# A nanobody against UPF0102 protein COT97_00135

The starting design was a nanobody (VHH) set against a helical face and a neighbouring strand of UPF0102 protein COT97_00135 from Candidatus Falkowbacteria. All structures and binding changes here were computed by a model that rates predicted interfaces, and none was measured.

Target sequence: MSNIKKKIGNWGEENAARFLINRGYAIVQKNYHSRYGEIDIICTKDDELIFVEVKTRRQGGLGSGEESVDYKKRQKIRLTIEDYLQKHETKGFPQFDVIVIELNGVKQKINHYRSVEI

Starting nanobody: QVQLQESGGGLVQAGGSLRLSCAVSGSSFRFEFMDWYRQAPGKQRELVASLFTAGRTLYADSVKGRFTITRDNAKNTVYLQMNSLKPEDTAVYYCHALVDEDGSGEEFYFYWGQGTQVTVSS

Backbone model:
Amino acid sequence: MSNIKKKIGNWGEENAARFLINRGYAIVQKNYHSRYGEIDIICTKDDELIFVEVKTRRQGGLGSGEESVDYKKRQKIRLTIEDYLQKHETKGFPQFDVIVIELNGVKQKINHYRSVEI
Amino acid sequence: QVQLQESGGGLVQAGGSLRLSCAVSGSSFRFEFMDWYRQAPGKQRELVASLFTAGRTLYADSVKGRFTITRDNAKNTVYLQMNSLKPEDTAVYYCHALVDEDGSGEEFYFYWGQGTQVTVSS
């Protein structure tokens, strides 16, 4: 991947990566792009190859409409993971995780959900 | 509740040095990591340096070899030593942290300091 100067305004993704590093994950790549979609973070720990989606949520909730398109988003993620695996010699078993960062008005918190089905 | 307070900013000539401090206060406190960010006028806030629990560090490419992040546990203080300063380093510098407030390992919260101005003159 070209190391073109990335926009370092993506606080959520930066913090998710550091959260993972502090917990013993090794970052393989950030912002992997395929013709189908993107993977925010690819990392490893033990025998696992982990693909991570970072979500940022804001107080002031969205309607149920975004829930109805989750299937299409999951399919794009699956295809992008398959694209990565086809193009790279990998060690370990693929796993999909989600990190959610909540941006409420008083505190901002982070949660890591492991082995999310897609 | 954790509070972060920066100090040590100021005006310095290009080629000079400054040391920023981030004093940490709170009743119960475990860092996952501590960071310095900076924001120049009209720019987005950017990560400058990170210090992890076990002492590992990360630096932005623009500051590698010139800046050093360290911690003094006895004083609950994190420092940013800035050497060979350039006019491009002019910014408000912010302390930032991810904290496991109750030690449970289950919920982690982000905190920001108020910022300290660094101005590097040519």

Residues are numbered sequentially along each chain, without an antibody numbering scheme. The binder's CDR3 lay along the target strand, with Phe108 and Phe110 making backbone hydrogen bonds to target Ile110 and Gln108. CDR1 and CDR2 covered the helical face around target Arg18 and Asn22, while framework residues Tyr37 and Trp112 met target Trp11. Each variant was built on the best design so far, called the template, and compared with it.

## CDR1 and CDR2 at the helical face

The first variant, F33Y, added a hydroxyl to a CDR1 ring that rested against target Asn15, Arg18 and Phe19. It was predicted to be very harmful, and the binder could not be placed reliably. The enclosed site may have lacked room or a partner for the hydroxyl.

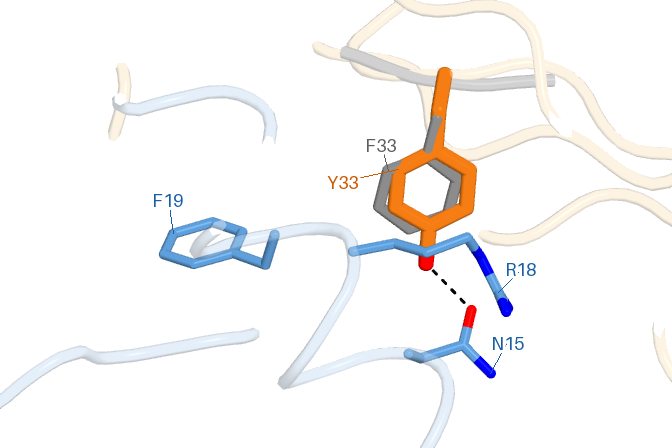
F33Y beside target Asn15, Arg18 and Phe19, with the old side chain gray, the new one orange and target residues blue. The close-ups each come from a single predicted structure, whose polar contacts are dashed; the text follows the consensus of the predictions, so the two can differ.

F31I replaced a nearby ring that had no consistent contact with the target. The change was predicted to be helpful and entered the template. Ile31 made no steady contact either, but binder Phe33 reached target Asn22, Arg45 met Trp11 and His96 bonded to Asn15, while binder Glu32 lost its links to Asn22 and Arg23. The benefit was probably indirect, through the shape of the loop.

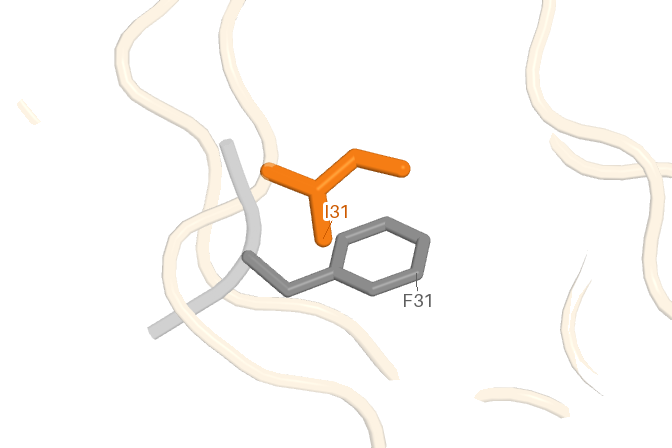
F31I, with no target residue near enough to draw.

In CDR2, F52L shrank a side chain that lay across target Arg18, Ile21 and Asn22. This was predicted to be strongly harmful. Leucine kept Ile21 and Asn22 but missed Arg18, suggesting that in this template the ring was needed to span the patch.

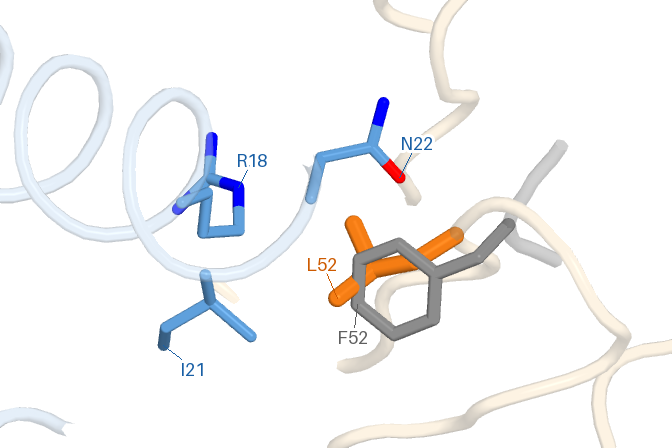
F52L with target Arg18, Ile21 and Asn22.

F52L was then paired with F108I in CDR3, where the old ring touched target Arg23 and the backbone bonded to target Ile110. The pair was also predicted to be very harmful. Leu52 only grazed Ile21 and Asn22, while Ile108 kept the backbone bond and leaned on target Ile110. F52L could have accounted for the loss by itself.

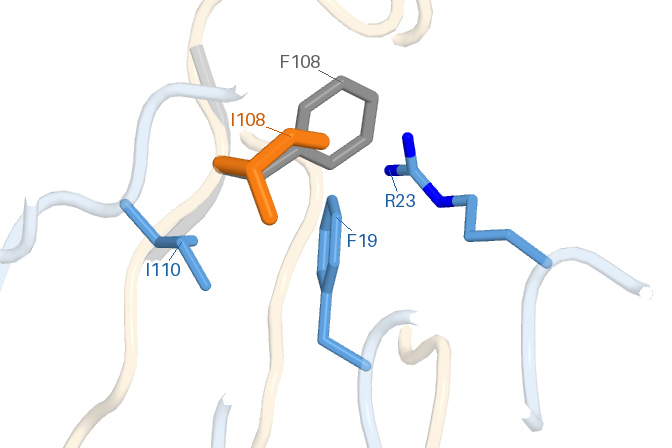
F108I with target Phe19, Arg23 and Ile110.

## The CDR3 strand and surrounding loops

E107N removed the charge from a binder residue that formed a salt bridge with target Lys109. It was predicted to be helpful, so the template now carried F31I and E107N. Asn107 hydrogen-bonded to the same lysine, and binder Glu32 recovered its backbone bond to target Asn22 and its salt bridge to Arg23. Exposed salt bridges often contribute little, and the shorter amide may have let the binder settle better.

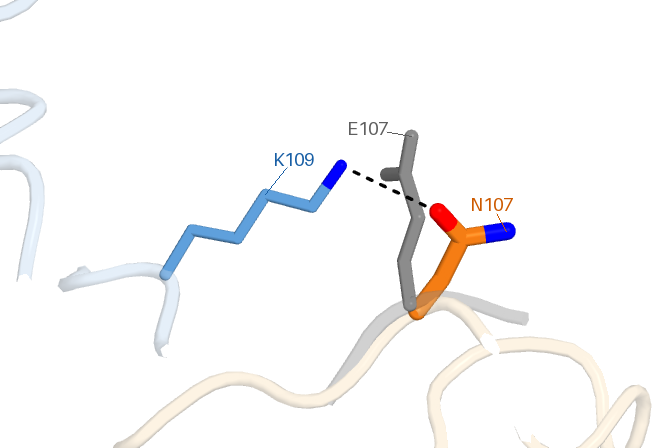
E107N with target Lys109.

A54N altered a CDR2 residue with no steady target contact and was predicted to be harmless. The asparagine found no lasting partner, and the template kept alanine.

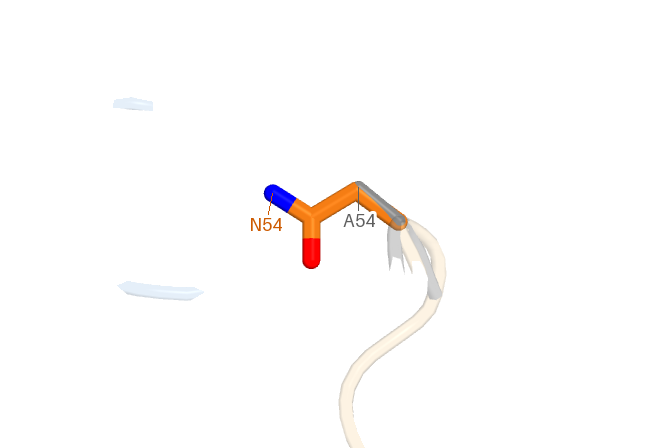
A54N, with no target residue close enough to show.

Binder Phe110 sat among target Trp11, Asn15, Gln108 and Ile110. The model predicted F110I to be very harmful. Isoleucine preserved the backbone bond to Gln108 but no longer packed against that residue, and several binder contacts with the helix shifted. A flat ring probably filled the space between helix and strand better than a branched chain.

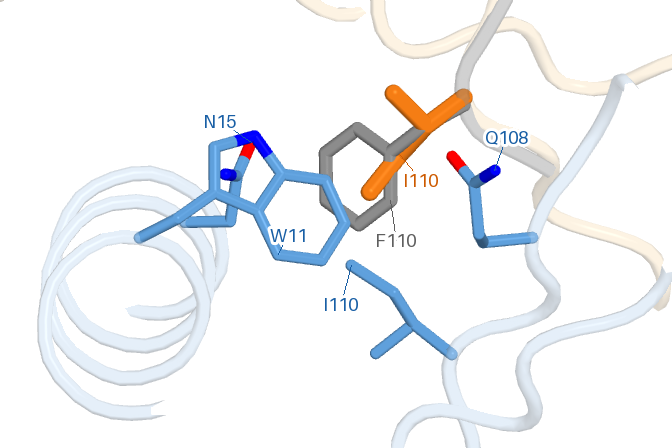
F110I among target Trp11, Asn15, Gln108 and Ile110.

The next variant put leucine at that site, F110L, and added N107D, which changed the binder's hydrogen-bond partner for target Lys109. Together they were predicted to be severely harmful, leaving no dependable binding orientation. Loss of the ring would fit the isoleucine result, although the aspartate's share could not be separated.

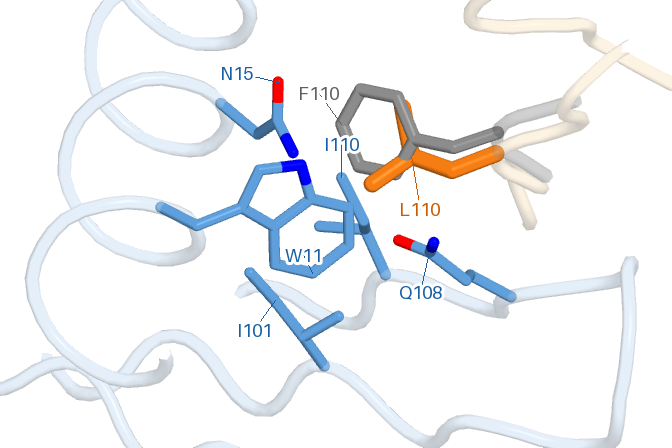
F110L among target Trp11, Asn15, Ile101, Gln108 and Ile110.

E32T and Y111D came together. Binder Glu32 had linked to target Asn22 and Arg23, and Tyr111 had rested on target Lys107. The combination was predicted to be very harmful. Thr32 had no steady contact, while Asp111 touched the lysine without forming a salt bridge. Losing the CDR1 attachment, the tyrosine's broad surface or both could explain the result.

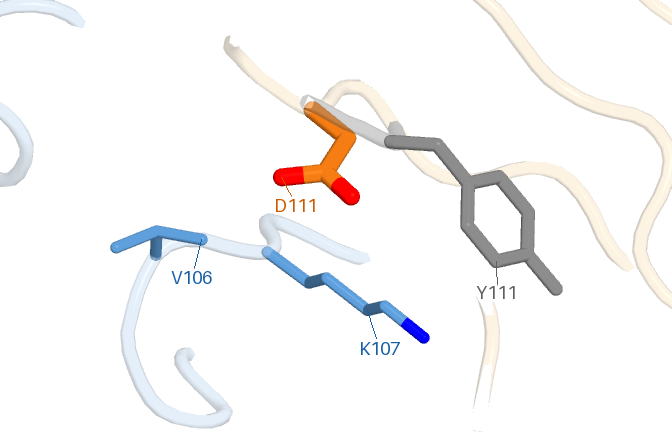
Y111D near target Val106 and Lys107.

Y109D put an acid in place of the binder ring lying against target Lys107 and Lys109. Despite the complementary charge, it was predicted to be highly harmful, and no reliable placement emerged. A ring can cover the hydrocarbon stems of lysines and tends to favor a strand conformation, and aspartate probably did neither well.

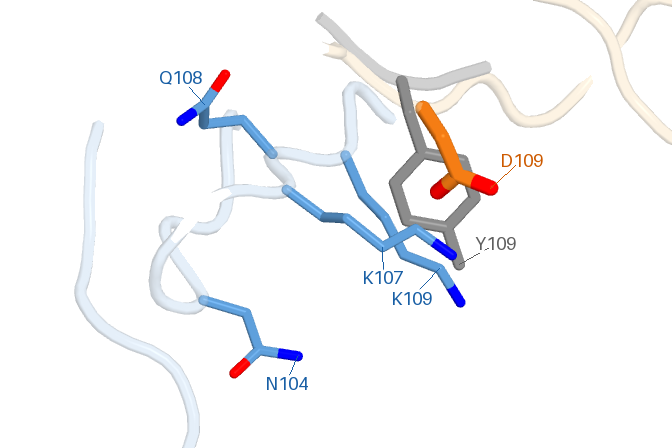
Y109D with target Asn104, Lys107, Gln108 and Lys109.

Y109G removed that side chain entirely, alongside H96G, which removed a binder contact with target Trp11. This variant was predicted to be very harmful, again without a trustworthy complex. The glycines may have cost both packing surface and backbone stiffness, but neither change was tested alone.

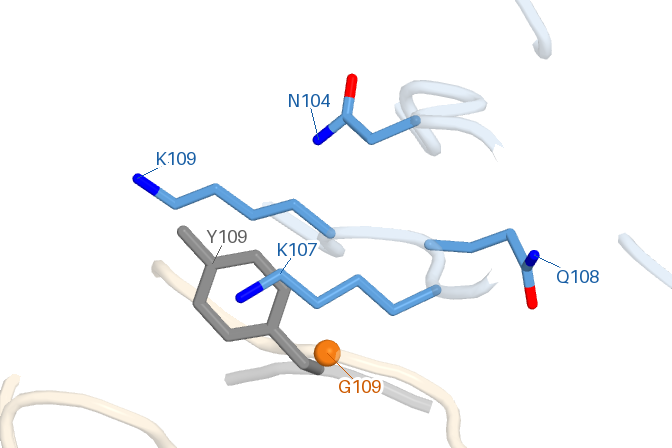
Y109G overlaid on the template's pose, near target Asn104, Lys107, Gln108 and Lys109.

F108I and F110K replaced both binder residues that paired with the target strand. Phe108 had also touched target Phe19 and Arg23, while Phe110 filled the space beside Trp11. The changes were predicted to be strongly harmful, and the model could not position the binder with confidence. A charge in the largely nonpolar site of Phe110 was a plausible cause, though not an isolated one.

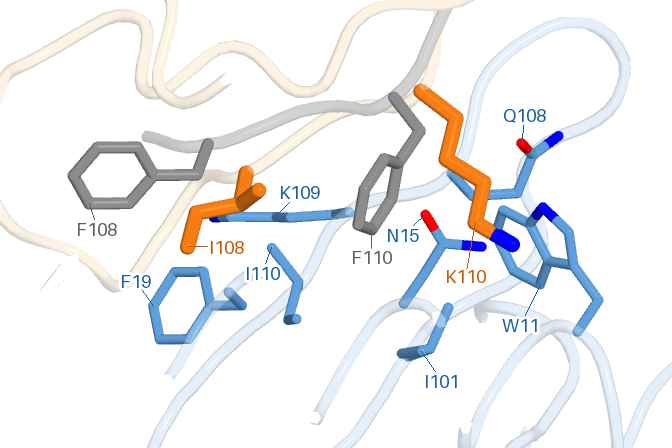
F110K and F108I overlaid on the template's pose, with target Trp11, Asn15, Phe19 and Ile110 among the residues drawn.

## Around target Arg18, Lys107 and Asn22

Binder Ser50 hydrogen-bonded to target Arg18. S50D was predicted to be harmless, with no real gain, and was not kept. Asp50 did form a salt bridge with the arginine, but the cost of shedding water from the acid may have offset it.

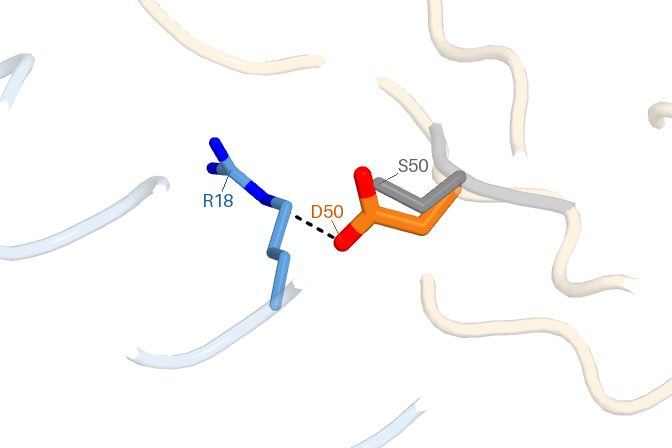
S50D with target Arg18.

Y111W enlarged the binder ring resting on target Lys107. It too was predicted to be harmless. Tryptophan made the same contact, suggesting that the extra surface had little to cover, and tyrosine stayed.

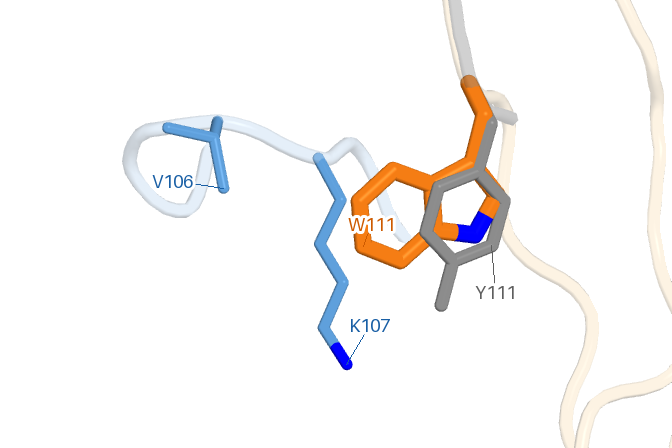
Y111W near target Val106 and Lys107.

E32L was combined with Y109F, altering the binder's link to target Asn22 and Arg23 and its ring against Lys107 and Lys109. The pair was predicted to be harmful, though less so than the earlier losses. Phe109 still covered the lysines. Leu32 kept the backbone bond to Asn22 but gave up the salt bridge, and binder Phe52 and Thr53 each lost a contact with Asn22. This suggested a disturbance around the asparagine, without clearing Y109F.

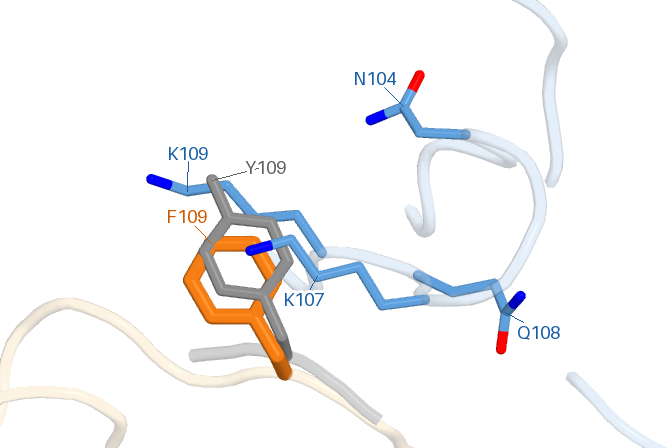
Y109F with target Asn104, Lys107, Gln108 and Lys109.

## CDR2 and its neighbours near Asn22

S28I changed a CDR1 residue with no steady contact, while T53G removed a binder side chain that, like its backbone, hydrogen-bonded to target Asn22. The pair was predicted to be helpful, and both joined the template. Ile28 made no lasting contact, and Gly53 kept the backbone bond. Binder Glu32 gained a side-chain bond to Asn22 and lost its salt bridge to Arg23, and binder Phe108 left target Phe19. The loops may have fitted around Asn22 more easily, but neither change could be credited alone.

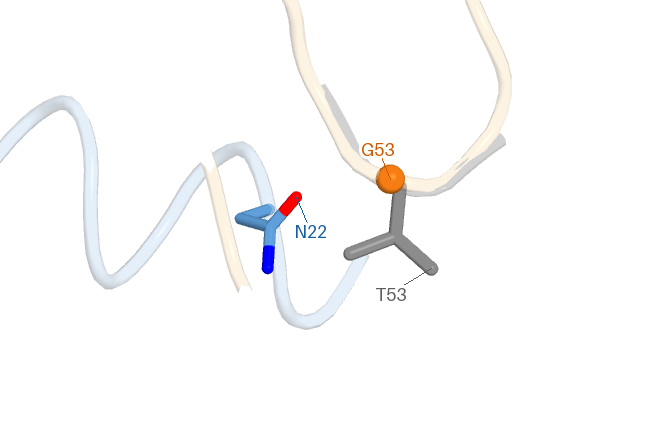
T53G with target Asn22.

F52L was tried on this new template, where the ring still spanned target Arg18, Ile21 and Asn22. This time it was predicted to be harmless, though it was not adopted. Leucine held Arg18 and Ile21 and let go of Asn22. The intervening changes, perhaps the adjacent glycine, may have allowed it to reach the arginine it had missed before.

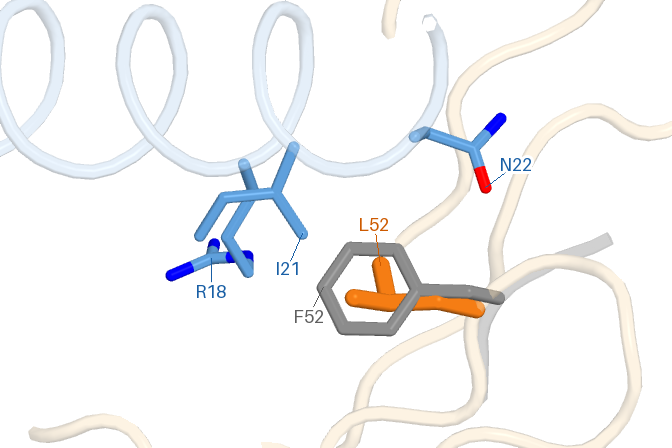
F52L with target Arg18, Ile21 and Asn22.

T57E altered a CDR2 residue lacking steady contact, and F108I a binder residue whose only remaining link was its backbone bond to target Ile110. The variant was predicted to be harmless and left the template unchanged. Glu57 found no partner, while Ile108 kept the bond and packed against target Ile110. The backbone seemed to matter more here than the ring.

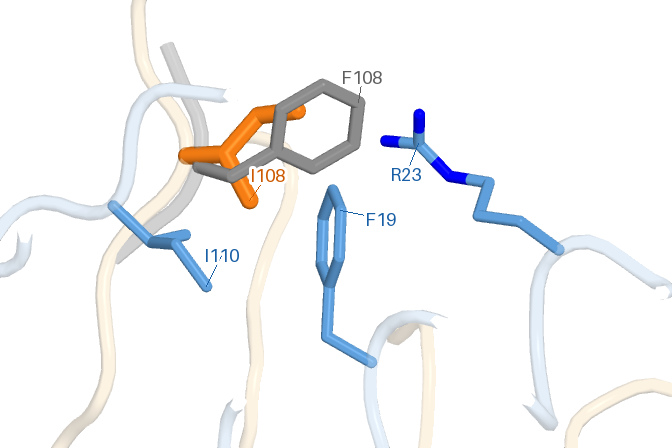
F108I with target Phe19, Arg23 and Ile110.

F52D placed an acid where the binder's ring covered target Arg18, Ile21 and Asn22. The prediction was that this would be very harmful. Asp52 held no steady contact, even with the arginine, and binder Glu32 and Gly53 lost their backbone bonds to Asn22. Nonpolar cover at this spot probably supported the neighbouring hydrogen bonds.

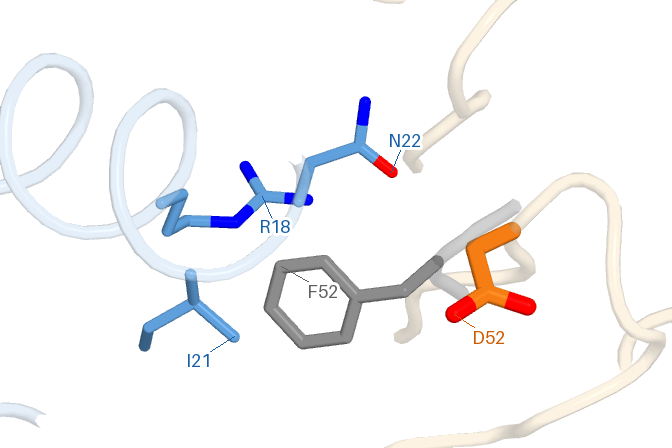
F52D with target Arg18, Ile21 and Asn22.

## The whole interface

The best design carried S28I, F31I, T53G and E107N. It was predicted to bind far better than the start, with moderate confidence in the modelled interface.

Final nanobody: QVQLQESGGGLVQAGGSLRLSCAVSGSIFRIEFMDWYRQAPGKQRELVASLFGAGRTLYADSVKGRFTITRDNAKNTVYLQMNSLKPEDTAVYYCHALVDEDGSGENFYFYWGQGTQVTVSS

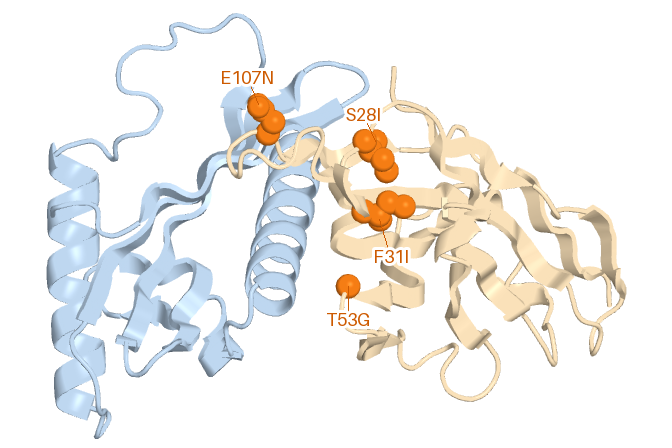
The final complex, with the target pale blue, the binder pale orange and the side chains that differ from the start as orange spheres.

## What the target wants

Along the target strand, the predictions favored backbone pairing through binder positions 108 and 110, phenylalanine at 110 beside target Trp11, and tyrosine at 109 across the lysines. Binder position 108 accepted isoleucine in a late variant, 111 accepted either tyrosine or tryptophan, and 107 did better with asparagine than glutamate.

On the helical face, they favored phenylalanine at binder position 33 and a large nonpolar side chain at 52 that reached target Arg18. Phenylalanine was the safer choice there, since leucine depended on the template. Binder Glu32 and Gly53 held target Asn22 through hydrogen bonds, and isoleucine at 31 appeared to help without steadily touching the target.

The predictions argued against a hydroxyl on binder Phe33, an aliphatic or charged replacement for Phe110, and aspartate in place of Phe52 or Tyr109. Although the site is rich in lysine and arginine, no variant that added an acid improved predicted binding. Covering those side chains with nonpolar surface and preserving the backbone hydrogen bonds appeared to count for more.